A leucine on a loop between two short helical stretches lay at the center of the binding site on inosine-5-monophosphate dehydrogenase from Betaproteobacteria. Its nonpolar side chain was surrounded by threonines, arginines, aspartates and backbone groups available for hydrogen bonding. A series of nanobody (VHH) mutants was compared at this site. All structures and outcomes described here came from computed predictions of the interface, and no affinity was measured.

Target sequence: MPMRKVGDVIRGQTVVTAARTLSVFEASKKMAQARVGAIMVVEGERLTGLFTERDALNRVLATGLDPTRTTLADVMTTTLQTIDAEQPLGHAMHLMFEGGFRHVPVVKGDRPIGMVSARDALGTEMIAFEQELEQRASITELL

Starting nanobody: EVQLVESGGGLVQAGGSLRLSCVASGIDVSTTALAWYRQPPGNERDWVATILQEQIEYADSVKGRFTVSRDNAKNTLYLQMNSLEPEDTATYYCWDFKRDIWGQGTLVTVSS

Folding the sequences together gives this model.
Amino acid sequence: MPMRKVGDVIRGQTVVTAARTLSVFEASKKMAQARVGAIMVVEGERLTGLFTERDALNRVLATGLDPTRTTLADVMTTTLQTIDAEQPLGHAMHLMFEGGFRHVPVVKGDRPIGMVSARDALGTEMIAFEQELEQRASITELL
Amino acid sequence: EVQLVESGGGLVQAGGSLRLSCVASGIDVSTTALAWYRQPPGNERDWVATILQEQIEYADSVKGRFTVSRDNAKNTLYLQMNSLEPEDTATYYCWDFKRDIWGQGTLVTVSS
């Protein structure tokens, strides 16, 4: 069975974004209301950062920062790995596996159009991903 | 490029003091969210302190003993460690949250 393209996975998603000046507290409320694990930070329509539940825990709550006095710009990730809609889901899975993160913004140019998370893989897509990892490992060892 | 370089670690007897430095380049310590972490031998990294502009926060285990400060002219973050205990033995790191950049660490050993 062919692996879905990223565009198929994100079809119908509401794109959840925030301005960089929004407080962590307000961003967390927005994430909870939208039931998303990550929020994309934008300037106009341009993606400039990513803020996740993991960031809220590790960078804000566990470090003592006040969520009402801390902005997304202060704590968001700015060195982003992104993907476009035409790429296979397996590439997003590789990015997340190798980078140790759980969310990949999907962009068209600089504009966010969706988000792929670790939960989006189906069982058959997980099997195909694991087979590709084994194939890559075999090739690396022959070199 | 962003770089963080820690220094000032060493061997000290319990009850003693050390001051650690984290010299930053490529960022401005006066406006950047930075933290001190430590990794005791054989354990995970533990949070020590955070500074973001006027917000300065400490882990309960170090409150009253450790003080964070910075010298903006030298673009340097400091950790003053007083009343050191053997449990403070660790490699100490500074961390830039936003860029996910760690320094190389500086080892502090507190002997009893």

Residues were numbered sequentially along each chain, without an antibody numbering scheme. The central leucine, target Leu65, was touched by the nanobody's Thr50, Leu52 and Gln55 in the CDR2 binding loop and by Phe97 in CDR3. Nearby, the nanobody's framework Trp47 rested on target Thr63, and its CDR3 Trp95 on target Arg59. Each mutant was built from and compared with the best design so far, called the reference, which at first was the starting nanobody.

The E57N edit in CDR2 was predicted to strengthen binding, and this mutant became the reference. Glu57 had simply rested against target Gly64, whereas Asn57 kept that contact and added a hydrogen bond to the glycine's backbone. The edit also shortened the side chain and removed a negative charge, either of which may have mattered more than the new bond.

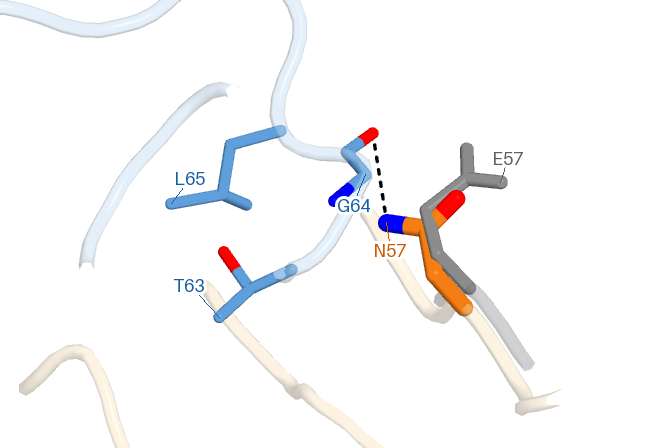
E57N beside target Thr63, Gly64 and Leu65, with the old side chain in gray, the new one in orange and target residues in blue. Only one of the repeated predictions is pictured each time, with dashes for its possible hydrogen bonds; only those that persist from model to model count as bonds in the text.

With Q55I, also in CDR2, predicted binding was far weaker. Gln55 had lain against target Leu65 while hydrogen-bonding to Thr70 and the backbone of Asp66. The mutant could not be placed reliably on the target, so its contacts were unknown. An isoleucine side chain cannot form hydrogen bonds, however, which was a plausible reason for the loss. Gln55 stayed.

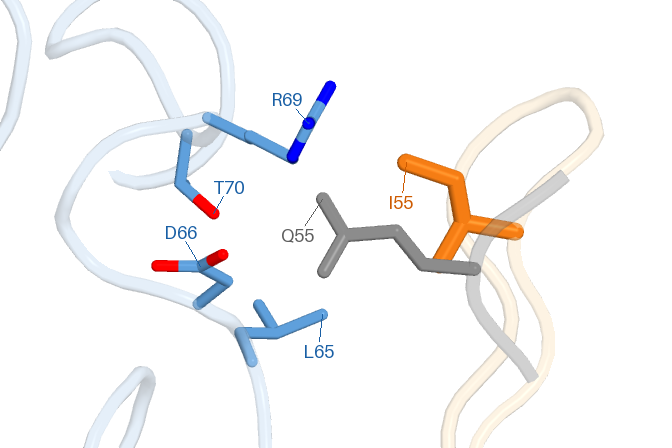
Q55I shown with target Leu65, Asp66, Arg69 and Thr70.

The CDR2 mutant L52F was a far poorer predicted binder and was set aside. Leu52 had fitted against target Leu65 and Asp74, but phenylalanine gave no trustworthy model of the complex. Both side chains are hydrophobic, so the difficulty probably lay in shape, with a broad, rigid ring occupying a space suited to leucine.

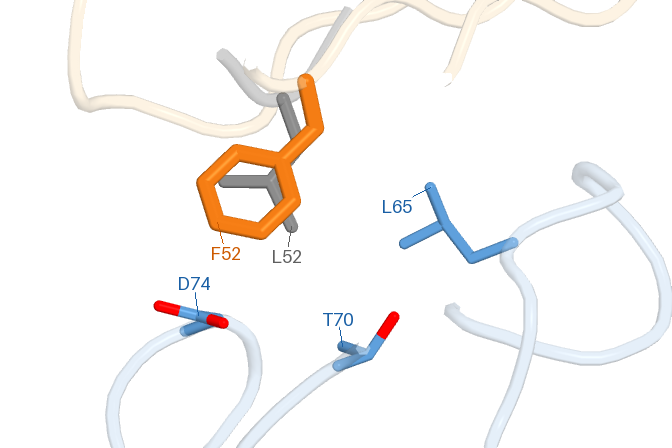
L52F near target Leu65, Thr70 and Asp74.

Pairing T50Q in CDR2 with K98H in CDR3 was predicted to weaken binding greatly. Thr50 had touched target Thr63 and Leu65 and hydrogen-bonded to the Thr63 backbone. Lys98, though close to the like-charged target Arg20, had bonded to the backbones of Ala73 and Thr78 and lain along Val75, Met76 and Thr78. No dependable binding arrangement emerged, and the loss could not be divided between the edits. Neither was kept.

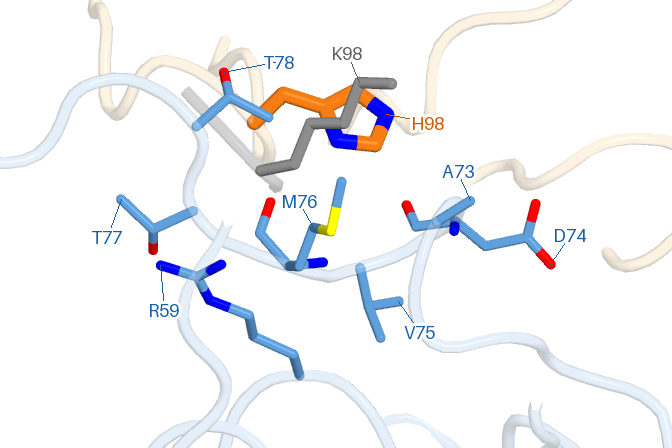
K98H with target Arg59 and the stretch from Ala73 to Thr78.

Q53R and N57K together, both in CDR2, made a better predicted binder, which became the reference. Gln53 had lacked a steady partner, but Arg53 formed a salt bridge with target Asp74 and a hydrogen bond to the backbone of target Arg69. The nanobody's Gln55 gained a bond to that backbone too. Lys57 still touched target Gly64 but lost the asparagine's hydrogen bond. The new charge pairing offered an attractive explanation, although neither edit was tested alone.

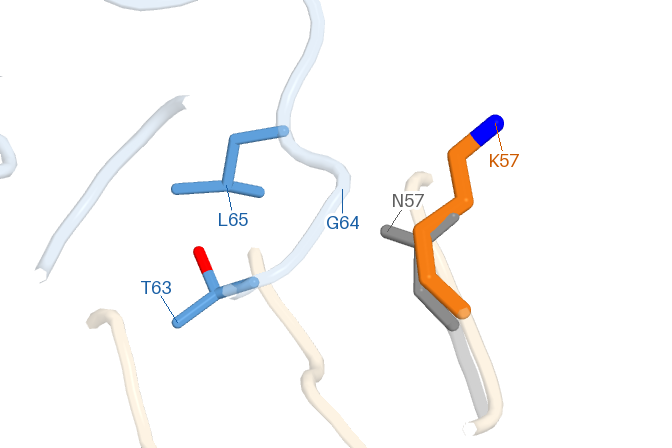
N57K next to target Thr63, Gly64 and Leu65.

Predicted binding was far weaker after T50H, and the reference stood. The small threonine had nestled against target Thr63 and Leu65 while bonding to the Thr63 backbone, whereas histidine left the nanobody without a reliable position. As with the earlier mutant carrying glutamine here, a larger side chain may have had too little room.

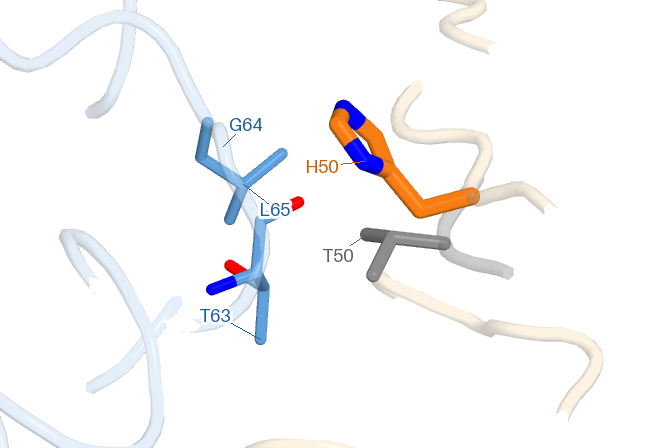
T50H and the target segment from Thr63 to Leu65.

The double mutant L52I, R53K was a poorer predicted binder and was not retained. Ile52 still touched target Leu65 and Asp74, and Lys53 preserved the salt bridge to Asp74 while losing the bond to the Arg69 backbone. Elsewhere, the nanobody's Thr50 lost its hold on target Thr63 and Leu65. These losses apparently outweighed new contacts from Lys57 to target Leu65 and from Phe97 to target Val75.

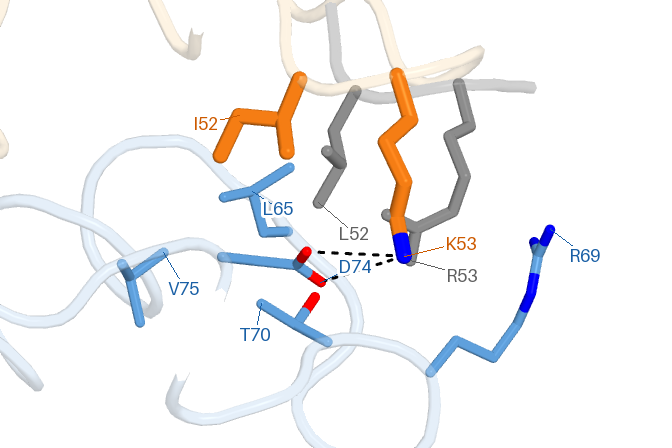
L52I and R53K among target Leu65, Arg69, Thr70, Asp74 and Val75.

K57R left predicted binding about the same, so Lys57 remained. Arginine kept the contact with target Gly64 and added a hydrogen bond to its backbone, as asparagine had done. This suggested that the bond was worth little in itself, as often happens when polar groups must give up water to pair with each other.

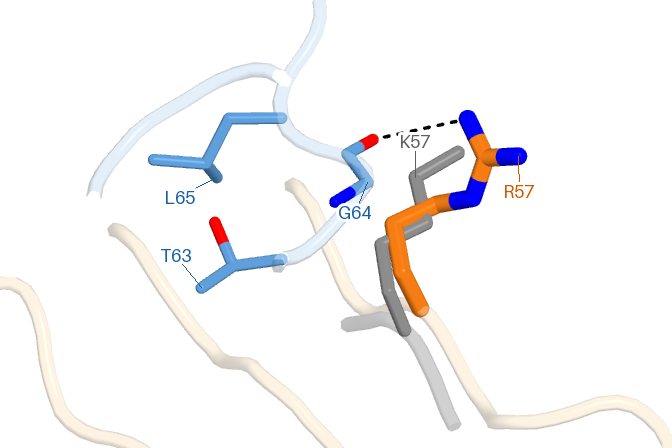
K57R alongside target Thr63, Gly64 and Leu65.

In CDR3, F97Y was predicted to weaken binding and was dropped. Phe97 had pressed against target Arg59, Thr63 and Leu65. Tyrosine retained only Arg59, including the hydrogen bond made through the nanobody's backbone, and the nanobody's Thr50 also lost its bond and contact with target Thr63. The added hydroxyl may have been too bulky or too polar for this spot.

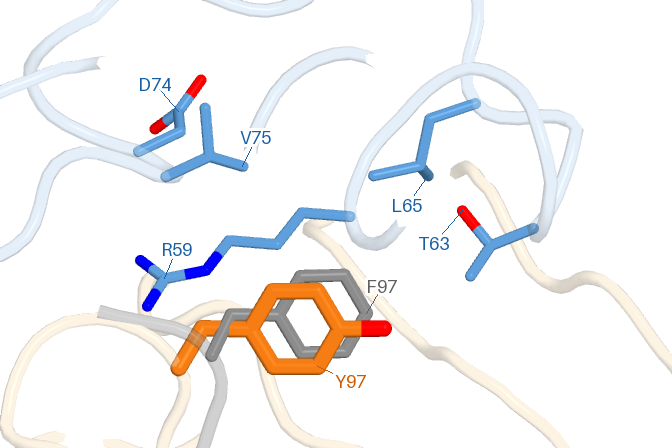
F97Y with target Arg59, Thr63, Leu65, Asp74 and Val75.

For Q55S, predicted binding was far weaker, leaving the reference unchanged. Gln55 had touched target Leu65 and Arg69 and made hydrogen bonds to Thr70 and the backbones of Asp66 and Arg69. Serine had no lasting contact with the target. Polarity alone seemed insufficient, since the position probably also needed glutamine's reach and its amide, which can both donate and accept hydrogen bonds.

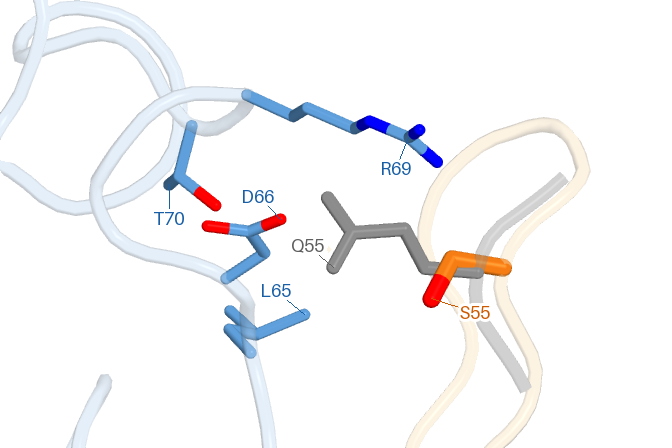
Q55S beside target Leu65, Asp66, Arg69 and Thr70.

Combining Q55D with K57R produced a poorer predicted binder, and neither edit was carried forward. Asp55 only grazed target Arg69, with none of glutamine's hydrogen bonds. Arg57 bonded to the backbone of target Gly64 but brought its positive charge near target Arg69. Because K57R alone had been neutral, the change at position 55 was the likelier cause.

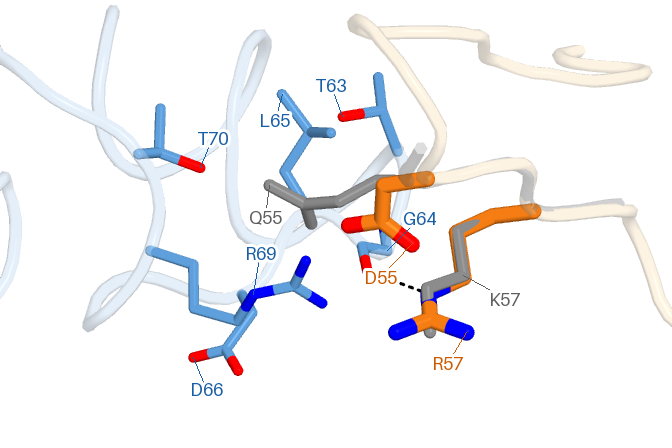
Q55D and K57R with target Thr63 through Asp66, Arg69 and Thr70.

The K98L edit was predicted to weaken binding, so lysine stayed. Leucine removed the like-charge encounter with target Arg20, kept the contact with Val75 and added one with Met76. It also lost the hydrogen bonds to the backbones of target Ala73 and Thr78. In this reference, relieving an apparent repulsion seemed not to repay the polar contacts given up.

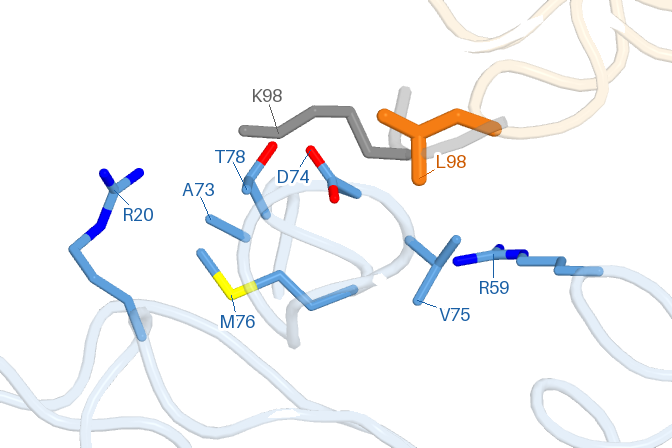
K98L near target Arg20, Arg59, Ala73 through Met76, and Thr78.

On its own, L52I gave weaker predicted binding and was rejected. Isoleucine touched target Leu65 and Asp74 just as leucine had, and the nanobody's Lys57, Phe97 and Lys98 even gained contacts. Yet its Thr50 again came away from target Thr63 and Leu65, showing that this disturbance did not require R53K. Isoleucine branches closer to the backbone than leucine, which may have shifted how CDR2 sat.

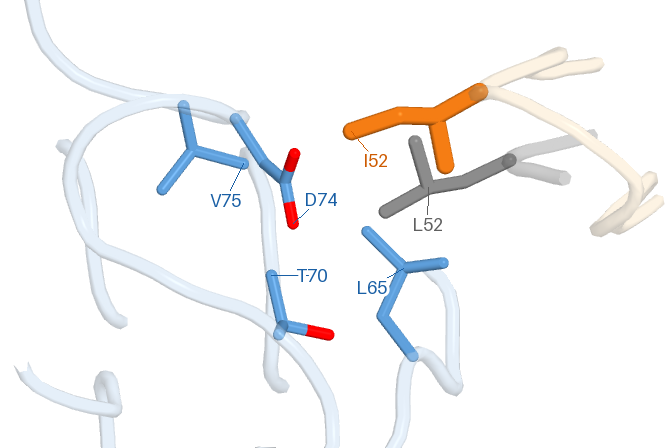
L52I with target Leu65, Thr70, Asp74 and Val75.

A mutant carrying L52M and R53T was a far poorer predicted binder and went no further. In the reference, Leu52 had met target Leu65 and Asp74, while Arg53 had engaged Asp74 and the Arg69 backbone. The mutant complex was too uncertain to interpret. A more flexible side chain at 52, a short and uncharged one at 53, or both could have been responsible.

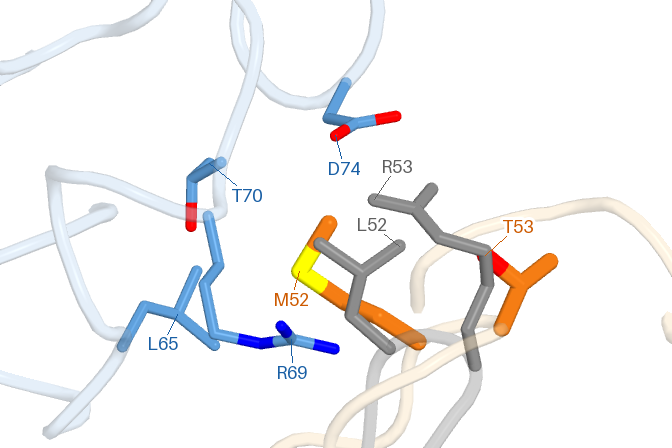
L52M and R53T by target Leu65, Arg69, Thr70 and Asp74.

With F97I, predicted binding was far stronger, and the mutant became the reference. Ile97 kept contact with target Arg59 and Thr63 but gave up Leu65 and the hydrogen bond to Arg59. Elsewhere on the nanobody, the Lys98 backbone took over bonding to target Arg59, Trp47 reached target Gly64, and Gln55 lost contact with target Leu65. A smaller nonpolar side chain may have let the surfaces settle together, consistent with the larger tyrosine faring worse, but the contacts did not fully explain so large a gain.

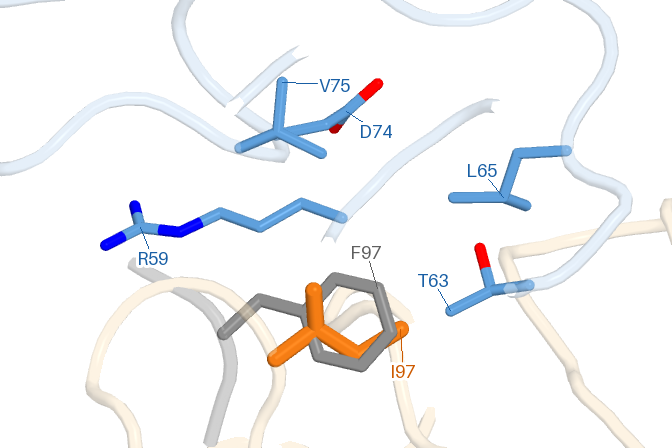
F97I with target Arg59, Thr63, Leu65, Asp74 and Val75.

The CDR1 edits T31D and A33I were together predicted to weaken binding greatly and were discarded. Thr31 had brushed target Asp74, and Ala33 had brushed both Leu65 and Asp74. Ile33 made fuller contact with that pair, while Asp31 found no steady partner. The nanobody's Gln55 regained target Leu65, but its Lys98 lost the bond to target Arg59 and a contact with Asp74. Crowding by isoleucine or repulsion between aspartates might have contributed, though the two could not be separated.

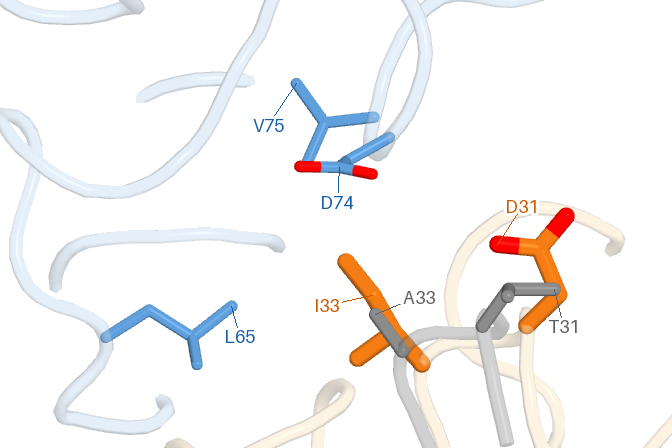
T31D and A33I shown with target Leu65, Asp74 and Val75.

R53Y with K98P left predicted binding essentially unchanged, and the reference was kept. Tyr53 merely skimmed target Asp74, without arginine's salt bridge or its bond to the Arg69 backbone. Pro98 retained the backbone bond to target Arg59 and the contact with Val75, lost Ala73 and Asp74, and removed the positive charge near Arg20. The nanobody's Gln55 touched target Leu65 again, while its Leu52 lost target Thr70. Gains and losses may have canceled, or the lost interactions may have mattered little once Ile97 was present.

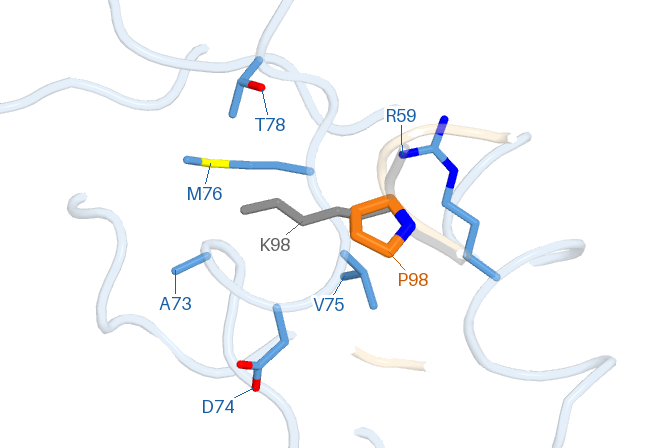
K98P beside target Arg59, Ala73 through Met76, and Thr78.

The best design overall was the reference established by F97I. It differed from the start by Q53R, E57K (by way of asparagine) and F97I, and it was a far better predicted binder, with a confidently modelled interface.

Final nanobody: EVQLVESGGGLVQAGGSLRLSCVASGIDVSTTALAWYRQPPGNERDWVATILREQIKYADSVKGRFTVSRDNAKNTLYLQMNSLEPEDTATYYCWDIKRDIWGQGTLVTVSS

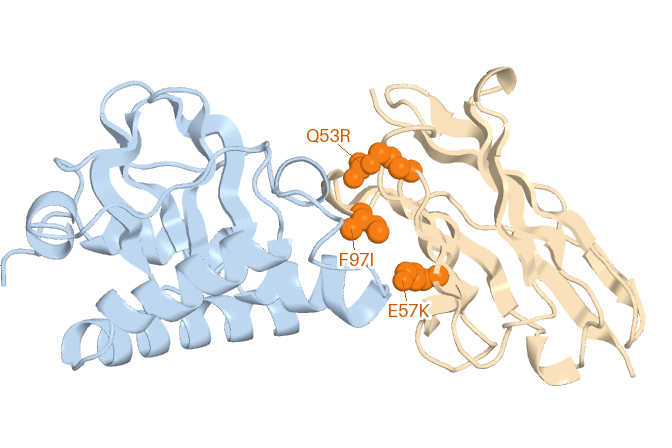
The whole final complex, with the target in pale blue, the nanobody in pale orange and the side chains changed by Q53R, E57K and F97I as orange spheres.

The predictions favored a nanobody whose CDR2 fitted closely around the target's Leu65 loop. That meant a small threonine at 50 to bond to the backbone of target Thr63, a leucine at 52 against target Leu65 and Asp74, and a glutamine at 55 to reach target Asp66, Arg69 and Thr70. In CDR3, they preferred isoleucine at 97, against target Arg59 and Thr63, to either aromatic ring tried.

Other positions appeared more tolerant. Arg53 complemented target Asp74 and Lys98 bonded to target Arg59 and Ala73, although tyrosine and proline together served about as well. Position 57, beside target Gly64, accepted asparagine, lysine or arginine in place of the acidic glutamate. The predictions argued against larger residues at 50, a ring or an early branch at 52, shorter or nonpolar side chains at 55, tyrosine at 97, leucine at 98, and aspartate at 31 combined with isoleucine at 33.